Researcher: The target is a bacterial protein containing the C-terminal domain of peptide chain release factor 3, and the binder is a 79-residue minibinder.

Target sequence: MGLHDTGNFKIGDTFTEGEKLKFTGIPSFAPEQFRYIENADPLKFKQLAKGVDQLMDEGVAQLFVSSLNGRKIIGTVGALQFEVIQYRLEHEYNAACRWEPISIYKACWIESDNAAQLADFKRRKHTNMAVDKHGRDVFLADTSYGLALAQENFKDIRFHFTSEF

Starting binder: MKKKNLSKKERKKLEHEELLEAYDDALKFMNEEYRRGGREEYEELFKILKKMQREGEEALEEFRKFKRRLEKKRRKKRR

Predicted structure:
Amino acid sequence: MGLHDTGNFKIGDTFTEGEKLKFTGIPSFAPEQFRYIENADPLKFKQLAKGVDQLMDEGVAQLFVSSLNGRKIIGTVGALQFEVIQYRLEHEYNAACRWEPISIYKACWIESDNAAQLADFKRRKHTNMAVDKHGRDVFLADTSYGLALAQENFKDIRFHFTSEF
Amino acid sequence: MKKKNLSKKERKKLEHEELLEAYDDALKFMNEEYRRGGREEYEELFKILKKMQREGEEALEEFRKFKRRLEKKRRKKRR
């Protein structure tokens, strides 16, 4: 870890829809399918963790960590990406994984200039909150209706549908 | 060009693994184009990649054609 600061600023702190600072240059796509990734070999849990971290750094898919249960969620645009990840984990990292389905409609990167409303949102939507690899707040909406209601009820929150905004 | 003494099951598995490797290559190529600042090319490649999820080999040929065009364009630029 070559970090100078002890974590007062996160990557997510540098970007909002109304902000002058933008986080640019990171590959982005809107994930459409979501699965939990689980370790399938208890002797290889470190290899799996390393492989997942490095594959997500390459942009193979997107990683979310659920605030509800701390589990890792992989977001993709289609089923082949899950198979590519599993194939590469096996062949490049000597690691094995299993997939568990999860019902998620959309991932939304959220932010607000209203700190109180953001805190309230994260508290009320705790079971659907996650963080990405950069520590940014992500709302994992389980239905289109639930997303629409969240947007209507929390008007000071900006909902972004890609990881670059 | 390997001699094939593979069963029907083994042949299907090999073909699927080849599709996964081609998809992985396309994903790497797409992300490299993004890092080079080729944003429009990245978006076109992303559309092709999504077709590969649904259409398999037909979309793979579309990717290969796009890649060849882009590599030819880059060779002209280096002059």

What is the site like?

Modeller: It combines a helical face, carrying Leu80, Glu83, Val84, Tyr87 and Arg88, with nearby loops that include Pro27, Phe29 and Val77. The binder's first helix lies along that face, and its second reaches the loops. Every structure and binding change here is a computational prediction, not an observation.

Researcher: Each trial mutates the binder, beginning with the starting design as the running best. What does histidine 16 to tyrosine do?

Modeller: It is predicted to diminish binding. His16, in the first helix, hydrogen-bonds to the target's Glu83. The larger tyrosine may disturb that pairing, but the variant has no reliable placement to confirm this.

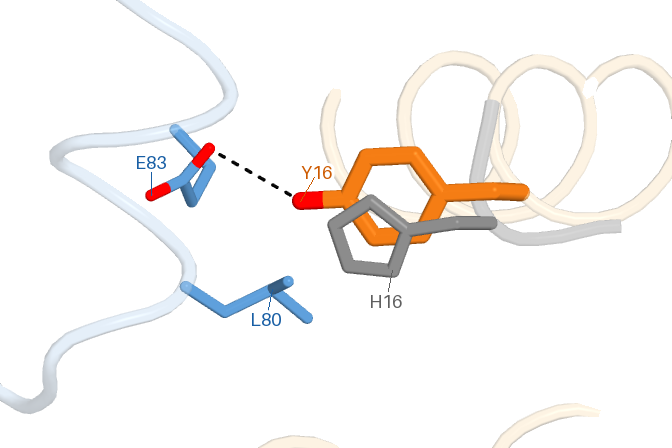
Histidine 16 to tyrosine beside the target's Leu80 and Glu83, with the old side chain gray, the new one orange and target residues blue. In every panel, a dashed line is a polar contact in that particular model; the description keeps to bonds found in a majority of the models.

Researcher: What about glutamate 17 to glutamine, leucine 27 to isoleucine and asparagine 31 to aspartate together?

Modeller: The calculation disfavors them. All three change first-helix contacts with the target: Glu17 rests against Tyr87, Leu27 against Val60, and Asn31 hydrogen-bonds to the backbone of Glu58 and Gly59. Aspartate lacks asparagine's hydrogen-bond donor, which could matter, but the pose is uncertain and no mutation can be singled out.

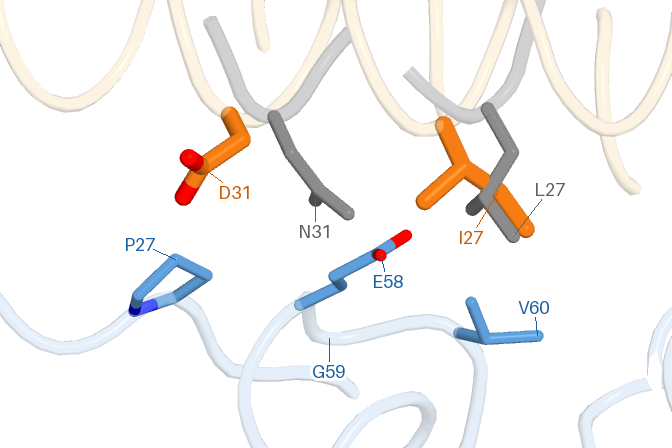
Asparagine 31 to aspartate and leucine 27 to isoleucine, laid onto the earlier pose near the target's Glu58, Gly59 and Val60.

Researcher: And leucine 20 to alanine, aspartate 24 to glutamate and tyrosine 34 to methionine?

Modeller: That variant ranks far worse. Leu20 normally sits against the target's Glu83, Val84 and Tyr87, Asp24 forms a salt bridge with its Arg88, and Tyr34 hydrogen-bonds to its Glu164. No dependable pose emerges. Alanine removes nonpolar bulk and methionine lacks the hydroxyl, so several losses may add up.

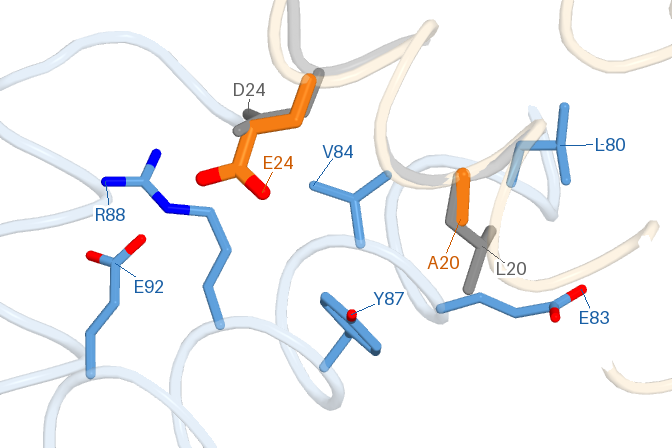
Aspartate 24 to glutamate and leucine 20 to alanine, laid onto the earlier pose by the target's Glu83, Val84, Tyr87 and Arg88.

Researcher: How does arginine 39 to phenylalanine fare?

Modeller: It is predicted to be harmless, though no improvement. Arg39, in the second helix, has a salt bridge to the target's Glu164, while phenylalanine finds no lasting partner. The bridge appears dispensable.

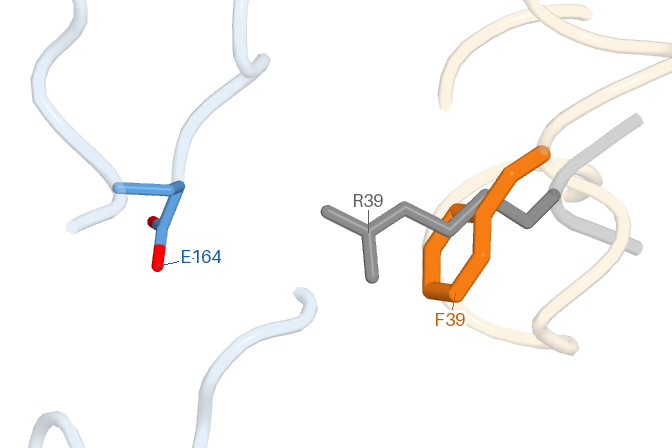
Arginine 39 to phenylalanine near the target's Glu164.

Researcher: What happens with tyrosine 42 to leucine?

Modeller: Predicted binding stays about level. This second-helix tyrosine only grazes the target's Pro27, Ser28 and Phe29, and leucine just brushes Phe29. There is probably little to lose in this pose.

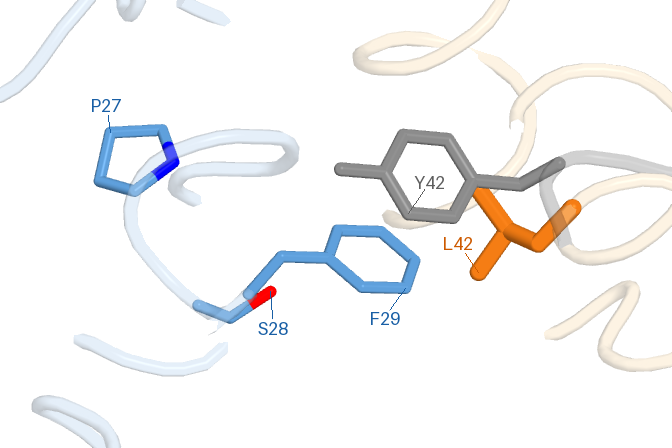
Tyrosine 42 to leucine beside the target's Pro27, Ser28 and Phe29.

Researcher: And leucine 20 to phenylalanine?

Modeller: It is expected to reduce affinity sharply, and the binder cannot be placed with confidence. A rigid ring may not fit where leucine nestles among the target's Glu83, Val84 and Tyr87. Taken with the alanine-containing variant, this suggests a need for a medium-sized nonpolar side chain.

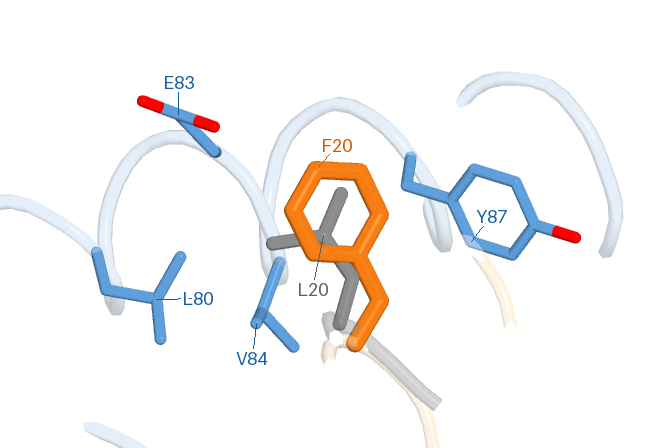
Leucine 20 to phenylalanine among the target's Leu80, Glu83, Val84 and Tyr87.

Researcher: What does lysine 50 to leucine do?

Modeller: The calculation is indifferent to it. The second helix gives up its salt bridge to the target's Glu32, and leucine only skims Val77. This charge pair also seems to contribute little.

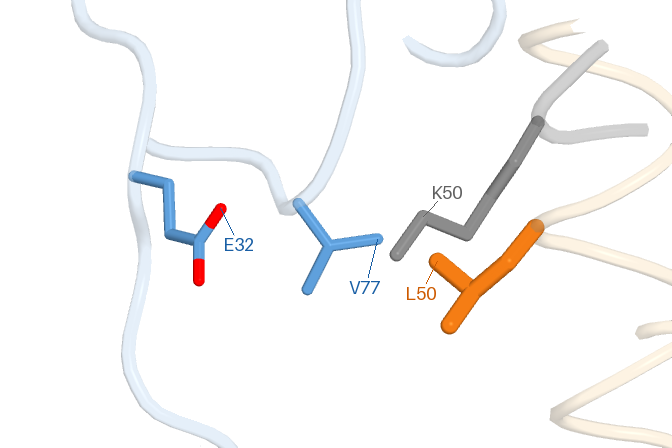
Lysine 50 to leucine near the target's Glu32 and Val77.

Researcher: How about aspartate 24 to leucine?

Modeller: That is predicted to be harmful. Asp24 touches the target's Val84 and pairs with its Arg88. Leucine cannot supply the opposite charge, a possible cause, although its own placement is unresolved.

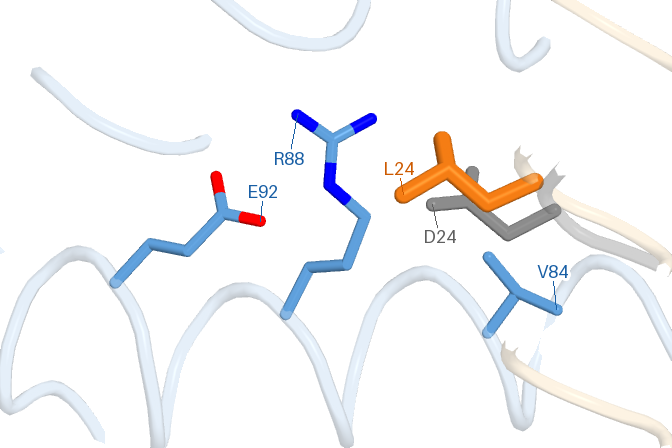
Aspartate 24 to leucine, laid onto the earlier pose near the target's Val84 and Arg88.

Researcher: And aspartate 24 to glutamate on its own?

Modeller: It ranks worse, with no trustworthy pose. Glutamate keeps the charge but is a carbon longer, so the fit against the target's Val84 and Arg88 probably depends on aspartate's short reach too. The starting design remains the running best.

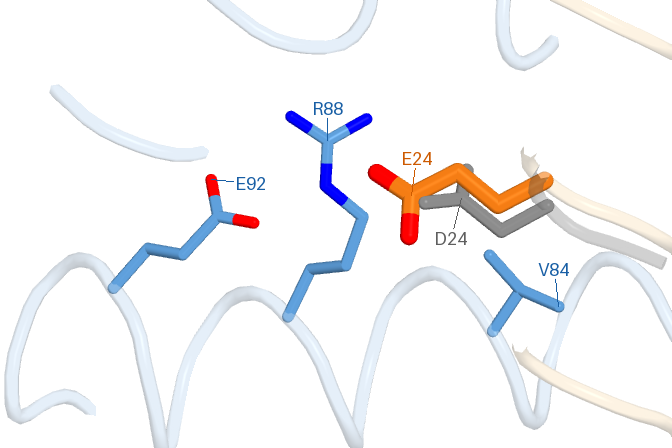
Aspartate 24 to glutamate, laid onto the earlier pose near the target's Val84 and Arg88.

Researcher: What about histidine 16 to tyrosine with glycine 38 to lysine and phenylalanine 46 to methionine?

Modeller: The combination is predicted to boost binding and becomes the running best. The pose shifts, and Tyr16 leans on the target's Leu80 in place of histidine's bond to Glu83. Met46, in the second helix, keeps phenylalanine's contacts with the target's Phe29 and Val77, while position 38, in the binder's loop, makes no steady contact before or after. The binder's Tyr42 also gains a hydrogen bond to the target's Ser28. Since Tyr16 alone is disfavored, its effect seems to depend on context, and the credit cannot be divided.

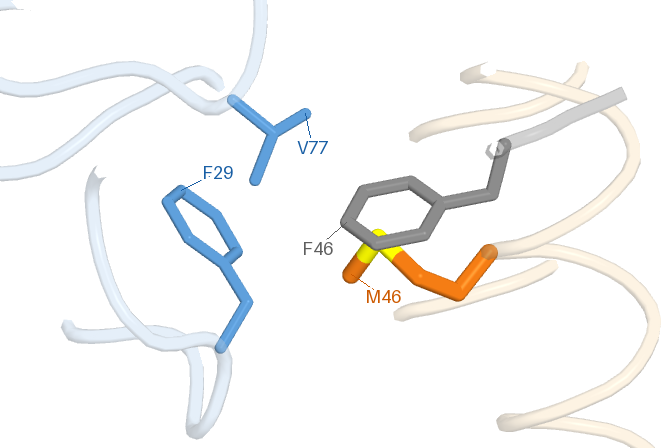
Phenylalanine 46 to methionine against the target's Phe29 and Val77.

Researcher: From there, what does leucine 19 to valine do?

Modeller: The calculation disfavors it. Leu19, in the first helix, lies against the target's Leu80, which the shorter valine scarcely reaches. The pose moves and the binder's Tyr16 loses Leu80 as well, suggesting that covering this nonpolar side chain matters.

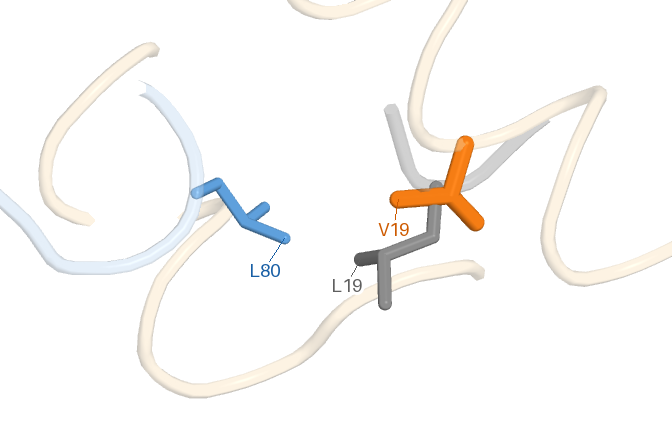
Leucine 19 to valine beside the target's Leu80.

Researcher: And leucine 19 to phenylalanine, methionine 46 to leucine and methionine 52 to phenylalanine?

Modeller: Together they are expected to reduce affinity. Phe19 keeps contact with the target's Leu80, Phe52 meets it more fully than methionine does, and Leu46 retains the target's Phe29 and Val77. However, the binder's Tyr16 loses Leu80, its Leu20 loses Val84, and its Tyr42 loses the Ser28 bond. The added rings may crowd out existing contacts, though no mutation is isolated.

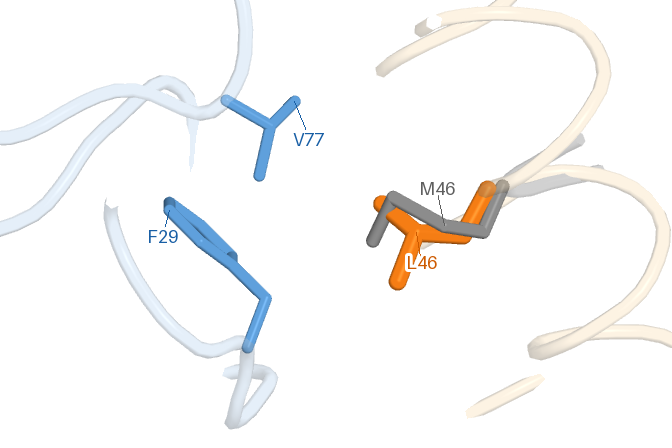
Methionine 46 to leucine against the target's Phe29 and Val77.

Researcher: What comes of glutamate 33 to alanine?

Modeller: It is predicted to be helpful and joins the running best. Neither side chain holds a contact with the target, the pose shifts, and the binder's Met46 leaves the target's Phe29, so contacts don't explain the gain. Alanine's preference for helices might steady the first helix.

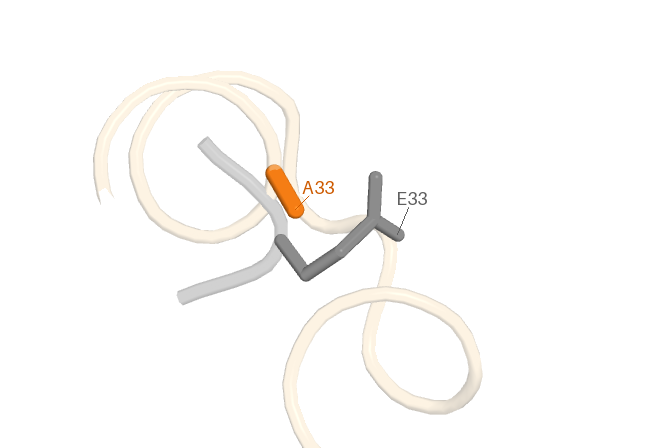
Glutamate 33 to alanine, with no target residue close enough to be drawn.

Researcher: And glutamine 53 to aspartate?

Modeller: It is expected to enhance affinity, so it too is carried forward. Both side chains, from the second helix, touch the target's Gly78 and hydrogen-bond to the backbone of its Ala79 and Leu80. These begin a helix, where exposed backbone NH groups suit a negative charge, so aspartate plausibly makes a better cap. The binder's Tyr42 also gains a bond to the backbone of the target's Pro27.

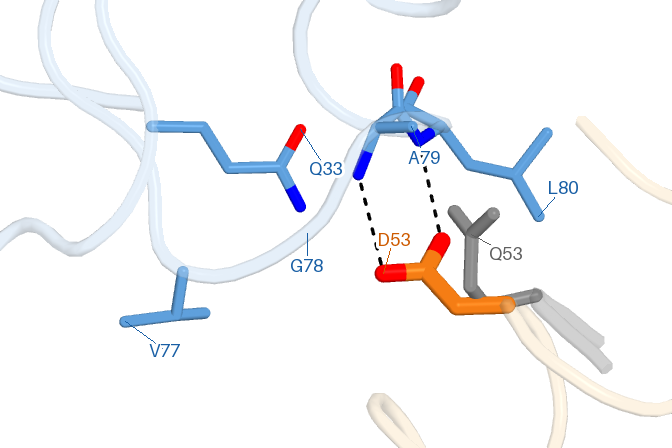
Glutamine 53 to aspartate by the target's Gly78, Ala79 and Leu80.

Researcher: What about glutamate 21 to arginine, arginine 35 to phenylalanine and tyrosine 42 to asparagine?

Modeller: They rank about the same, leaving the running best in place. Arg21 lacks glutamate's hydrogen bond to the target's Tyr87, and position 35 trades a faint touch on the target's Phe15 for one on Phe23. Asn42 gives up tyrosine's contact with the target's Ile26 and its backbone bonds to Pro27 and Phe29. The pose shifts and the binder's Met30 reaches Phe29, which may compensate.

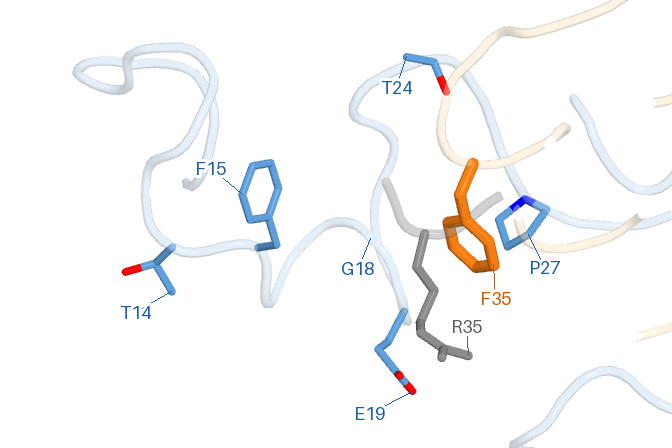
Arginine 35 to phenylalanine near the target's Phe15, Thr24 and Pro27.

Researcher: And arginine 35 to asparagine?

Modeller: Little change in affinity is expected, and it is not kept. Arginine only brushes the target's Phe15, whereas asparagine settles against its Phe23. In the shifted pose, the binder's Tyr34 loses the target's Ile26 and Pro27, so gains and losses may cancel.

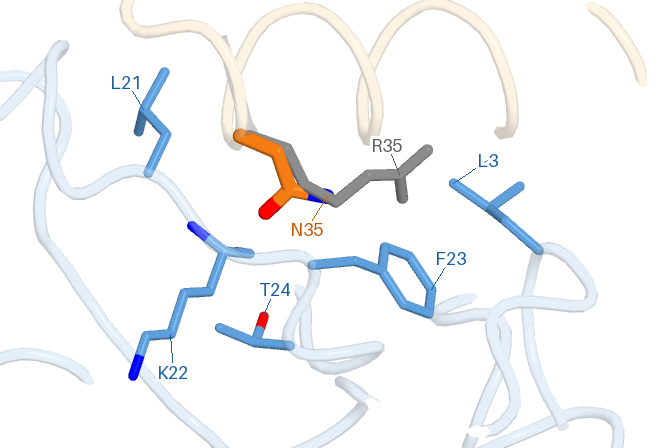
Arginine 35 to asparagine, with the old binder laid onto the new pose near the target's Leu21, Lys22 and Phe23.

Researcher: Which design is best overall?

Modeller: The one carrying Tyr16, Ala33, Lys38, Met46 and Asp53. It ranks far better than the start, with a confidently predicted interface.

Final binder: MKKKNLSKKERKKLEYEELLEAYDDALKFMNEAYRRGKREEYEELMKILKKMDREGEEALEEFRKFKRRLEKKRRKKRR

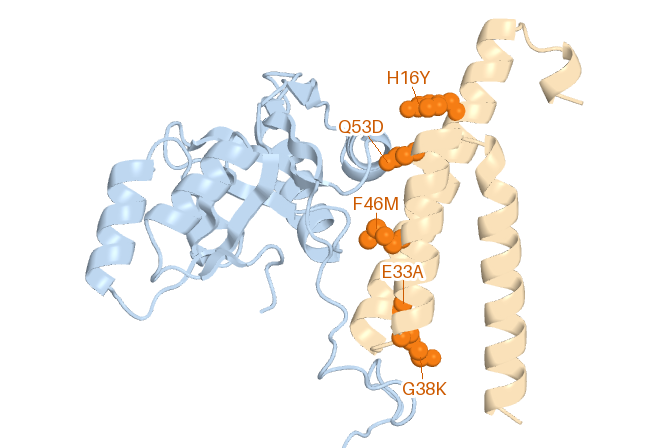
The final complex, with the target pale blue, the binder pale orange and side chains that differ from the start as orange spheres.

Researcher: So what does this target want from a binder?

Modeller: The predictions favor nonpolar cover for its helical face, with the binder's Leu19 against Leu80 and its Leu20 against Val84 and Tyr87. They also favor two short acidic side chains: Asp24 paired with the target's Arg88, and Asp53 at the backbone of its Ala79 and Leu80. The binder's Tyr23, Asn31 and Tyr34 hold further contacts, though none is tested alone. Tyr16 and Met46 are supported only together with Lys38, and Ala33 is favored without touching the target. Positions 35, 39, 42 and 50 appear tolerant. The calculations argue against shortening Leu19, putting a ring at position 20, lengthening or neutralizing Asp24, and, more tentatively, crowding the target's Leu80 with further aromatic rings.